Reshaping a nanobody against an MGMT family protein

The target is an MGMT family protein from Bacteroidota: MKELNERYRNFFQDVYEVVRQIPPGRVSTYGAIAHYLGSKQGARTVGWAMQAAHALRGDDYVPCHRVINRLGVLTGKQFFGSPTAMQEALEAEGVPVVEDKVPDFPQRFWDPSTELQP

The starting binder is a nanobody, numbered sequentially along its chain: EVQLVESGGGLVQPGGSLRLSCAASGFTFEFYWMSWVRQAPGKGLEWIGRILLSGITKYNPSLESLVTISRDNSKNTLYLQMNSLRAEDTATYYCARLVLVTRSGLYLYGMDVWGQGTTVTVSS

Here is the predicted structure of the unmutated complex.
């Protein structure tokens, strides 16, 4: 039990570090992050880490608004402080949002497997 | 004060193997991604790879078959195993700590602390 909790802690921290590196104006996906980190549990475990990241403040801040699903949909918006907060954060970085989707998602996509130096 | 000190370099014959060490002090080693970089004489820097907190490694594709990065958090030590060494692997090898995105919302990806390096010479 304790060893499994420590493994999840290190994986969560790696998720946070990848997400912190997403530039303003770009977005990534739960699946792309999971793939970069070698997660056998896939995008679901990244989603759990992102939910936990919302509690992080100050120097530990994680830009959770830059992570969307593989269809470009803001499926994580319910974990922000208001129904529009995720959209507002993306729009402040120049990322358009229409009906909870990023319409230019393919041009905005940041894949850690190619964007972080090999 | 934050320090990285590489060791284990020296003369090795072609086809040989070598393990380099990087001793870390002055910071919480287990909380940082770590990296190896090398510089051959008269050449630019070449990134070798990085190791994440979970132990996942990412390598320069041109070196992936020749190198293995590992870490021992209990000893605050980063390792680089190199196999089937060639003359072109002659270089100074550096370990580096990776800098992470801060509270400003700006990300910074780079190596803020470097060791002095250890020299590997591959020669018959």
């Amino acid at each position: 039990m304790k060893e499994l909790n420590e493994r999840y802690r290190n994986f969560f921290q790696d998720v946070y570090e990848v997400v912190r590196q997403i530039p303003p104006g770009r977005v990534s996906t739960y699946g792309a992050i999971a793939h970069y980190l070698g997660s056998k549990q896939g995008a679901r475990t990244v989603g759990w880490a992102m939910q936990a990241a919302h509690a992080l403040r100050g120097d530990d801040y994680v830009p959770c608004h830059r992570v969307i699903n593989r269809l470009g949909v803001l499926t994580g918006k319910q974990f922000f402080g208001s129904p529009t907060a995720m959209q507002e954060a993306l729009e402040a970085e120049g990322v358009p949002v229409v009906e909870d989707k990023v319409p230019d998602f393919p041009q905005r996509f940041w894949d850690p497997s190619t964007e972080l130096q090999p | 004060e934050v320090q990285l000190v590489e060791s284990g370099g020296g003369l090795v014959q072609p086809g040989g193997s070598l393990r380099l060490s990087c001793a870390a002090s002055g910071f919480t080693f287990e909380f940082y991604w770590m990296s190896w970089v090398r510089q051959a004489p008269g050449k630019g820097l070449e990134w070798i790879g990085r190791i994440l907190l979970s132990g996942i490694t990412k390598y320069n594709p041109s070196l992936e078959s020749l190198v293995t990065i590992s870490r021992d958090n209990s000893k605050n030590t980063l390792y680089l195993q190199m196999n089937s060494l060639r003359a072109e692997d002659t270089a100074t090898y550096y370990c580096a700590r990776l800098v992470l995105v801060t509270r400003s919302g700006l990300y910074l990806y780079g190596m803020d602390v470097w060791g002095q390096g250890t020299t590997v010479t591959v020669s018959s």

Every structure and binding outcome here is a computational prediction, and none comes from an assay.

Problem: With histidine in place of the binder's Lys58 and leucine in place of Val101, does it hold the target more firmly?

Solution: Yes, it is predicted to. In CDR2, His58 does what lysine does, resting against target Tyr36 and hydrogen bonding to its backbone. In CDR3, Leu101 grazes target Gln21, whereas valine has no lasting contact. The binder also shifts, and its Trp33 leaves target Leu116. These contacts do not clearly explain the gain. Both replacements enter the baseline, the best design so far.

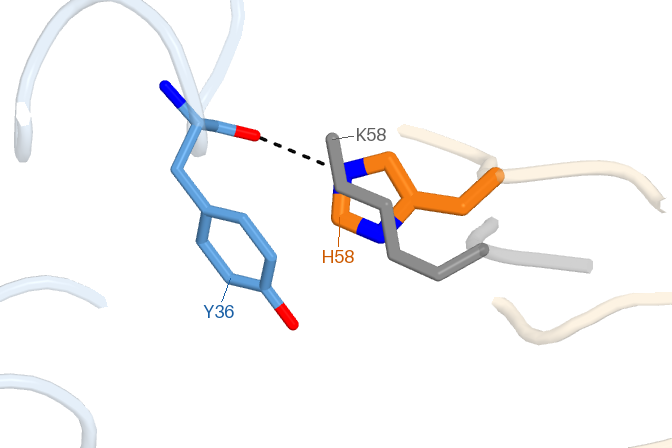
Histidine in place of binder Lys58 beside target Tyr36, with the old side chain gray, the new one orange and the target blue. Throughout, dashed lines are the polar contacts of just the one model drawn; the description keeps to bonds found in a majority of the models.

Problem: Imagine the baseline with methionine in place of Trp33 and tyrosine in place of Leu100. How does its affinity compare?

Solution: Predicted affinity is far lower, so the baseline stays. Trp33, in CDR1, hydrogen bonds to target Asp14 and lies against Glu17, Val18 and Tyr36, while Leu100, in CDR3, meets target Glu17 and Gln21. The candidate has no reliable placement on the target. Losing tryptophan's broad ring and hydrogen bond donor may be costly, but so may tyrosine's bulk.

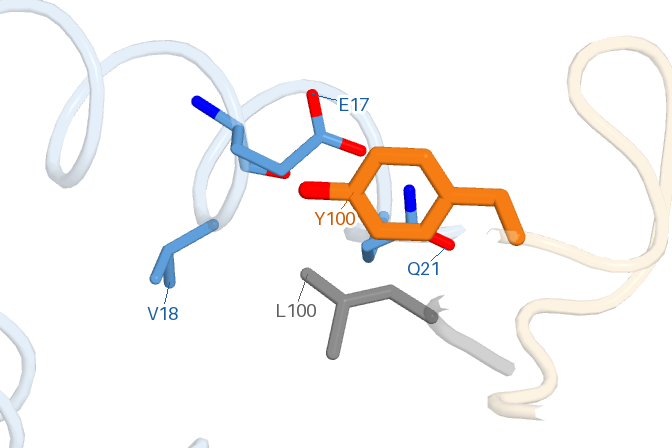
Tyrosine in place of binder Leu100, overlaid on the baseline pose, with target Glu17, Val18 and Gln21.

Problem: Only improvements are worth keeping. Does a binder with asparagine in place of Ser54 and valine in place of Leu100 qualify?

Solution: It does not, as computed binding drops sharply. Ser54, in CDR2, hydrogen bonds to target Asp14 through both backbone and side chain. Asparagine keeps the backbone bond, but leaves target Phe11 and bonds to the backbone of target Leu37 as the binder shifts. Val100 retains leucine's partners, which hints that the larger side chain at 54 is the poorer fit.

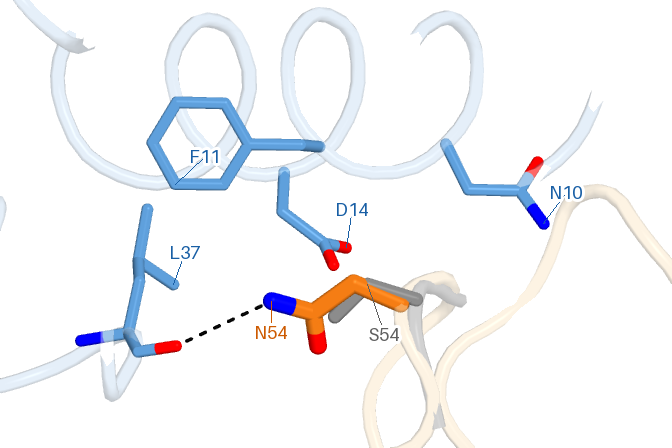
Asparagine in place of binder Ser54, with target Asn10, Phe11, Asp14 and Leu37.

Problem: Do phenylalanine in place of Ile56 and valine in place of Leu100 make the nanobody bind any differently?

Solution: Yes, it is expected to bind more strongly, and both join the baseline. In CDR2, Ile56 touches target Leu37, while the wider phenylalanine ring covers Gly38 too. Binder Leu52 also reaches target Leu37, although binder Ser54 leaves target Asn10. Val100 still meets target Glu17 and Gln21. Fuller nonpolar packing around Leu37 is a plausible reason, though valine may contribute.

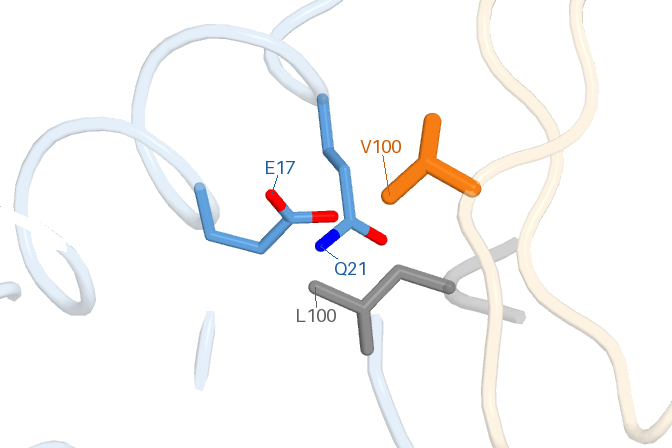
Valine in place of binder Leu100, with target Glu17 and Gln21.

Problem: Do threonine in place of Leu52 and isoleucine in place of Phe56, both in CDR2, improve or worsen binding?

Solution: They greatly worsen predicted binding, and neither is kept. Leu52 lies against target Asp14 and Leu37. The shorter, polar threonine gains a hydrogen bond to Asp14 but gives up Leu37, while Ile56 loses target Gly38. The new bond apparently cannot make up for the thinner hydrophobic cover.

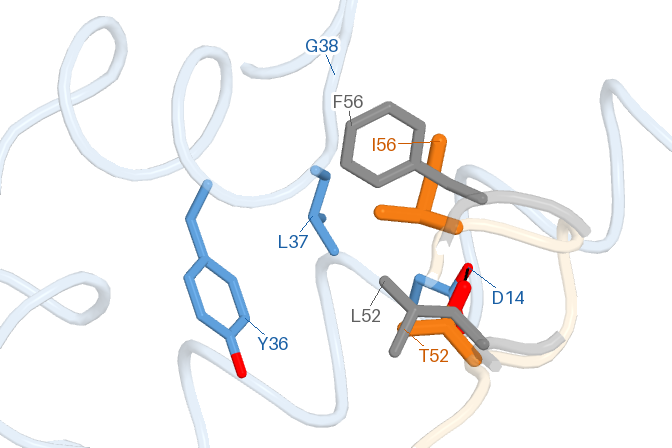
Threonine in place of binder Leu52 and isoleucine in place of Phe56, with target Asp14, Tyr36, Leu37 and Gly38.

Problem: Would the binder grip more firmly with lysine in place of Leu52 and phenylalanine in place of Leu53?

Solution: No, its modelled grip is much weaker, and the baseline stands. Leu52 spans target Asp14 and Leu37, and its CDR2 neighbor Leu53 nestles against target Asn10, Gln13 and Asp14, with backbone hydrogen bonds to Asn10 and Asp14. No trustworthy structure emerges for the candidate, so a charge beside Leu37 and a ring crowding the target helix are only possible causes.

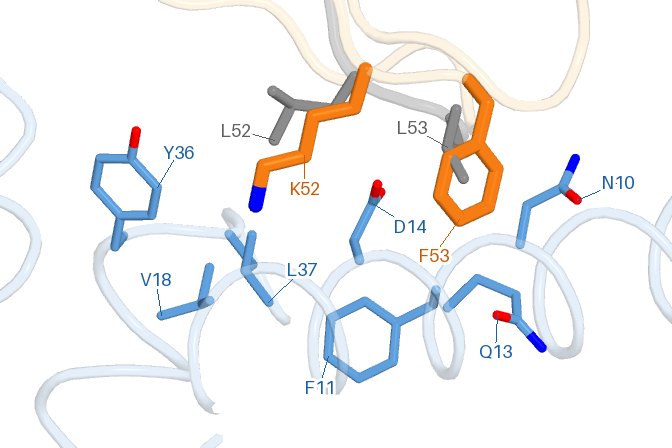
Lysine in place of binder Leu52 and phenylalanine in place of Leu53, overlaid on the baseline pose near target Asn10, Gln13, Asp14 and Leu37.

Problem: Picture a candidate that differs from the baseline only by leucine in place of Ser54 and proline in place of Tyr107. Where does its affinity land?

Solution: Far lower, by prediction, so it is dropped. Leu54 touches target Arg7 and Asn10 as well as Phe11, but lacks serine's side-chain bond to Asp14, and binder Leu53 loses its backbone bond to Asn10. In CDR3, Pro107 meets target Gln21, whereas tyrosine meets Arg20. Bulk at 54 or a loop constrained by proline could be responsible.

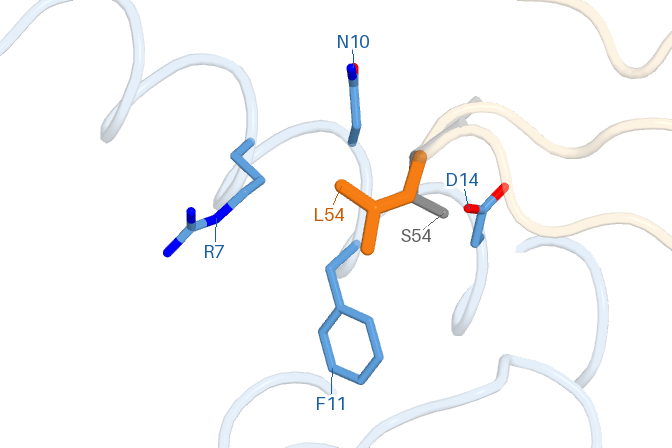
Leucine in place of binder Ser54, with target Arg7, Asn10, Phe11 and Asp14.

Problem: If the budget covers only stronger binders, does one with threonine in place of both Leu52 and Phe56 make the cut?

Solution: No, predicted binding falls steeply. Thr52 hydrogen bonds to target Asp14, and Thr56 to the backbone of target Leu37. However, position 52 no longer touches Leu37, and 56 no longer covers target Gly38. This patch seems to value nonpolar surface above added hydrogen bonds, which must compete with water.

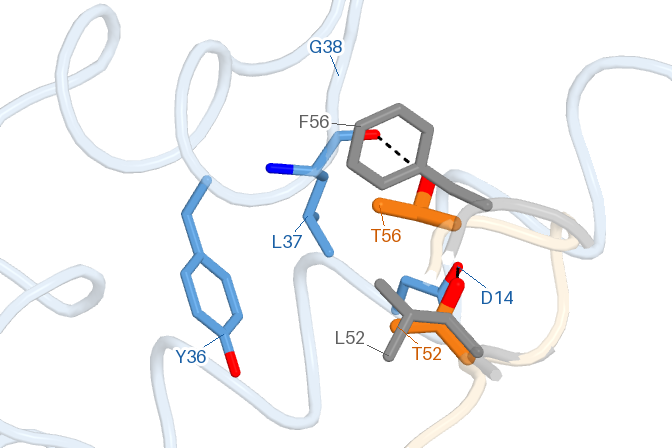
Threonine in place of binder Leu52 and Phe56, with target Asp14, Tyr36, Leu37 and Gly38.

Problem: Does binding change with tyrosine in place of the binder's Ser54 and valine in place of His58?

Solution: Yes, it is computed to be much weaker, and the baseline holds. The candidate cannot be placed with confidence. Tyrosine may be too large for serine's spot by target Phe11 and Asp14, and valine's side chain cannot reproduce histidine's hydrogen bond to the backbone of target Tyr36.

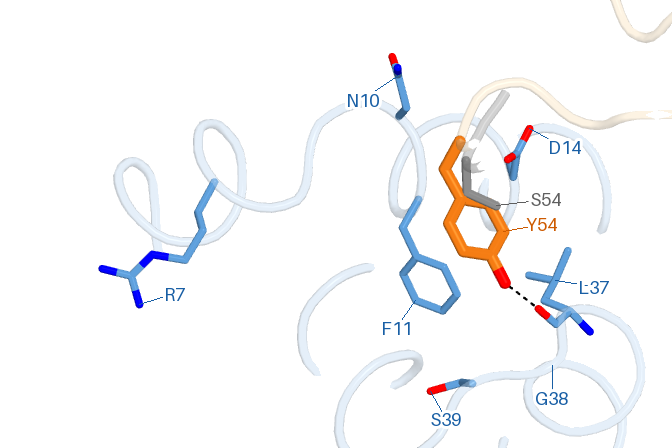
Tyrosine in place of binder Ser54, near target Asn10, Phe11, Asp14 and Leu37.

Problem: Does tyrosine in place of Ser54 help or hurt the binder when paired with tryptophan in place of His58?

Solution: The pair hurts predicted binding badly and is set aside. Tryptophan could in principle offer target Tyr36 a ring and a donor, as histidine does, yet the bound arrangement is again uncertain. The shared tyrosine is the natural suspect, although it is not tested alone.

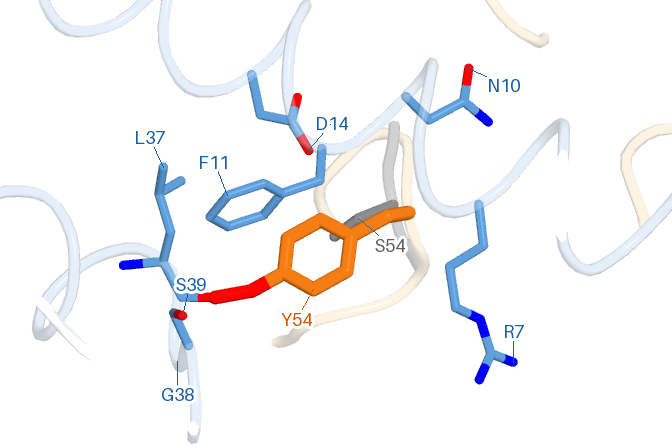
Tyrosine in place of binder Ser54, among target residues including Arg7, Phe11, Asp14 and Gly38.

Problem: Given asparagine in place of Ser54 and valine in place of His58, does the binder hold on more tightly?

Solution: No, it is predicted to hold far less tightly, leaving the baseline unchanged. Both original side chains make hydrogen bonds, to target Asp14 and the Tyr36 backbone respectively. With no dependable structure to inspect, disturbing these two CDR2 anchors is a reasonable guess at the cause.

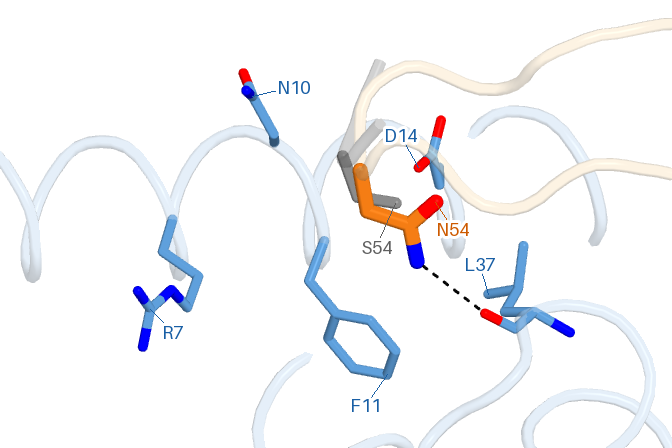
Asparagine in place of binder Ser54, with target Arg7, Asn10, Phe11, Asp14 and Leu37.

Problem: Suppose the baseline takes isoleucine in place of Phe56 and alanine in place of Val100. How does affinity compare?

Solution: Expected affinity is lower, and neither replacement is kept. Ile56 retains target Leu37 but not Gly38, and binder Leu52 slips off Leu37. Alanine only brushes target Glu17 and Gln21, where valine sits snugly. Trimming both side chains probably removes useful packing.

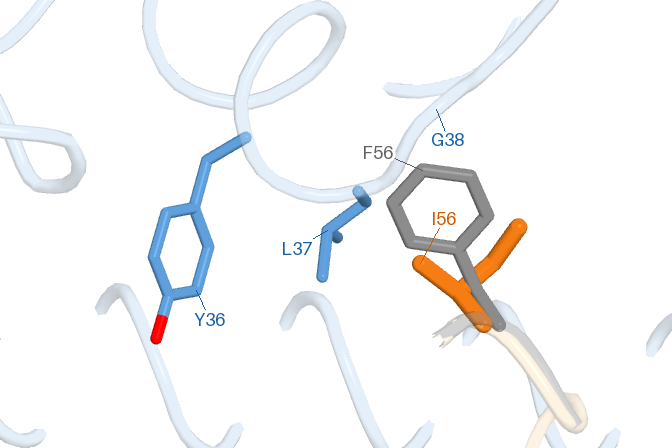
Isoleucine in place of binder Phe56, with target Tyr36, Leu37 and Gly38.

Problem: If only gains count, does a binder with tyrosine in place of Trp33 and tryptophan in place of Leu53 earn a place?

Solution: It does not, because modelled binding goes down a long way, and no convincing complex emerges. Tyrosine may not match the way Trp33 bonds to target Asp14 while covering Glu17, Val18 and Tyr36. Tryptophan might also overfill leucine's site along target Asn10, Gln13 and Asp14.

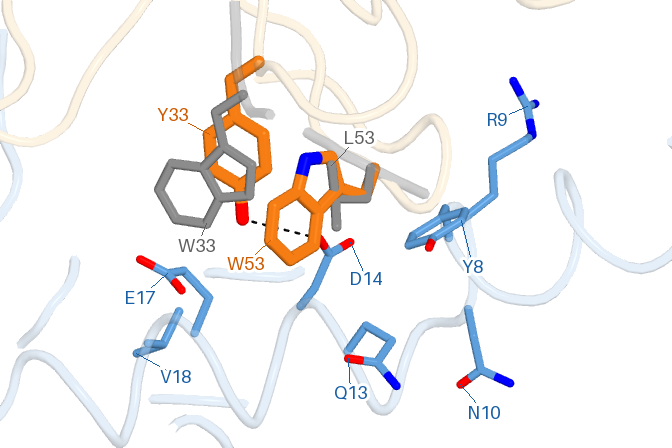
Tyrosine in place of binder Trp33 and tryptophan in place of Leu53, near target Asn10, Gln13, Asp14, Glu17 and Val18.

Problem: Do threonine in place of Ser54 and lysine in place of Leu98 leave the nanobody binding any differently?

Solution: Yes, it is predicted to bind more strongly, and both enter the baseline. The binder shifts, and Thr54 adds contact with target Asn10 while keeping Phe11 and the backbone bond to Asp14. Serine's side-chain bond disappears, so it seems dispensable. In CDR3, neither leucine nor lysine at 98 touches the target consistently. Threonine's extra methyl may improve the fit, but an indirect effect of Lys98 is also possible.

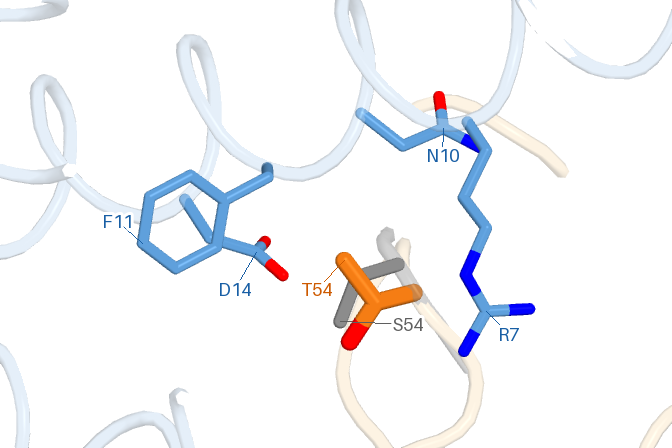
Threonine in place of binder Ser54, with target Arg7, Asn10, Phe11 and Asp14.

Problem: Is binding better or worse with isoleucine in place of the binder's Phe56 and lysine in place of Arg103?

Solution: Neither, as the prediction looks neutral, and the baseline stays. Phe56 covers target Leu37 and Gly38, whereas isoleucine only skims Tyr36 and Leu37. In CDR3, Lys103 loses arginine's faint touch on target Tyr61. Binder Leu52 trades target Leu37 for Asp14, and binder Trp33 gains target Leu116. These adjustments may offset the missing ring.

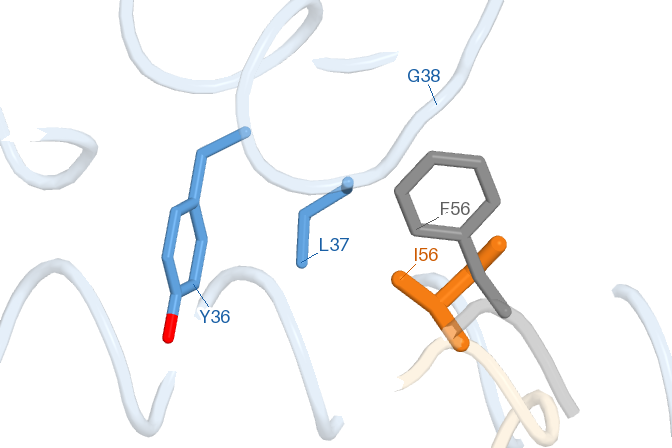
Isoleucine in place of binder Phe56, beside target Tyr36, Leu37 and Gly38.

The best design overall carries Thr54, Phe56, His58, Lys98, Val100 and Leu101. It is predicted to bind far better than the start, with moderate confidence in its modelled interface.

Its sequence is: EVQLVESGGGLVQPGGSLRLSCAASGFTFEFYWMSWVRQAPGKGLEWIGRILLTGFTHYNPSLESLVTISRDNSKNTLYLQMNSLRAEDTATYYCARKVVLTRSGLYLYGMDVWGQGTTVTVSS

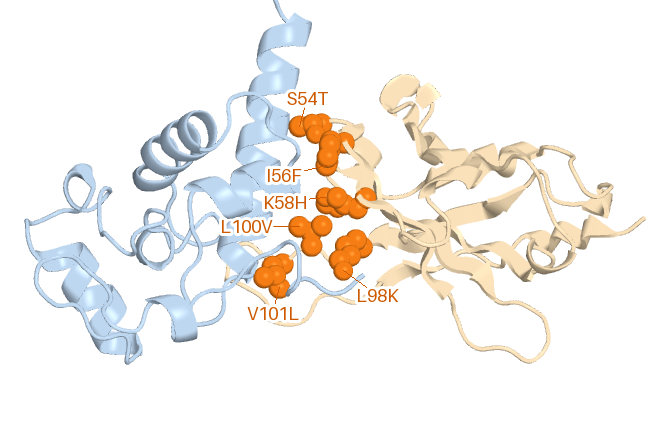
The whole final complex, with the target pale blue, the binder pale orange and side chains that differ from the start as orange spheres.

What does this target want? The predictions favor a binder anchored on target Asp14, through hydrogen bonds from the binder's Trp33 and the backbone at positions 53 and 54. They favor leucine at 53 and a compact serine or threonine at 54. Beside that anchor, binder Leu52 and Phe56 give nonpolar cover to target Leu37 and Gly38, although isoleucine at 56 is tolerated in one pairing. Binder His58 and Arg50 supply hydrogen bonds to target Tyr36. In CDR3, the medium-sized nonpolar Val100 and Leu101 rest on target Glu17 and Gln21, while the unvaried Tyr109 and framework Trp47 reach target Leu116 and Pro118.

The predictions disfavor candidates that replace Trp33, put a polar or charged residue at 52, an aromatic ring at 53, asparagine, leucine or tyrosine at 54, or valine or tryptophan at 58. Those with tyrosine or alanine at 100, or proline at 107, also fare worse. Every replacement here comes paired with another, so these preferences for individual binder positions remain inferences.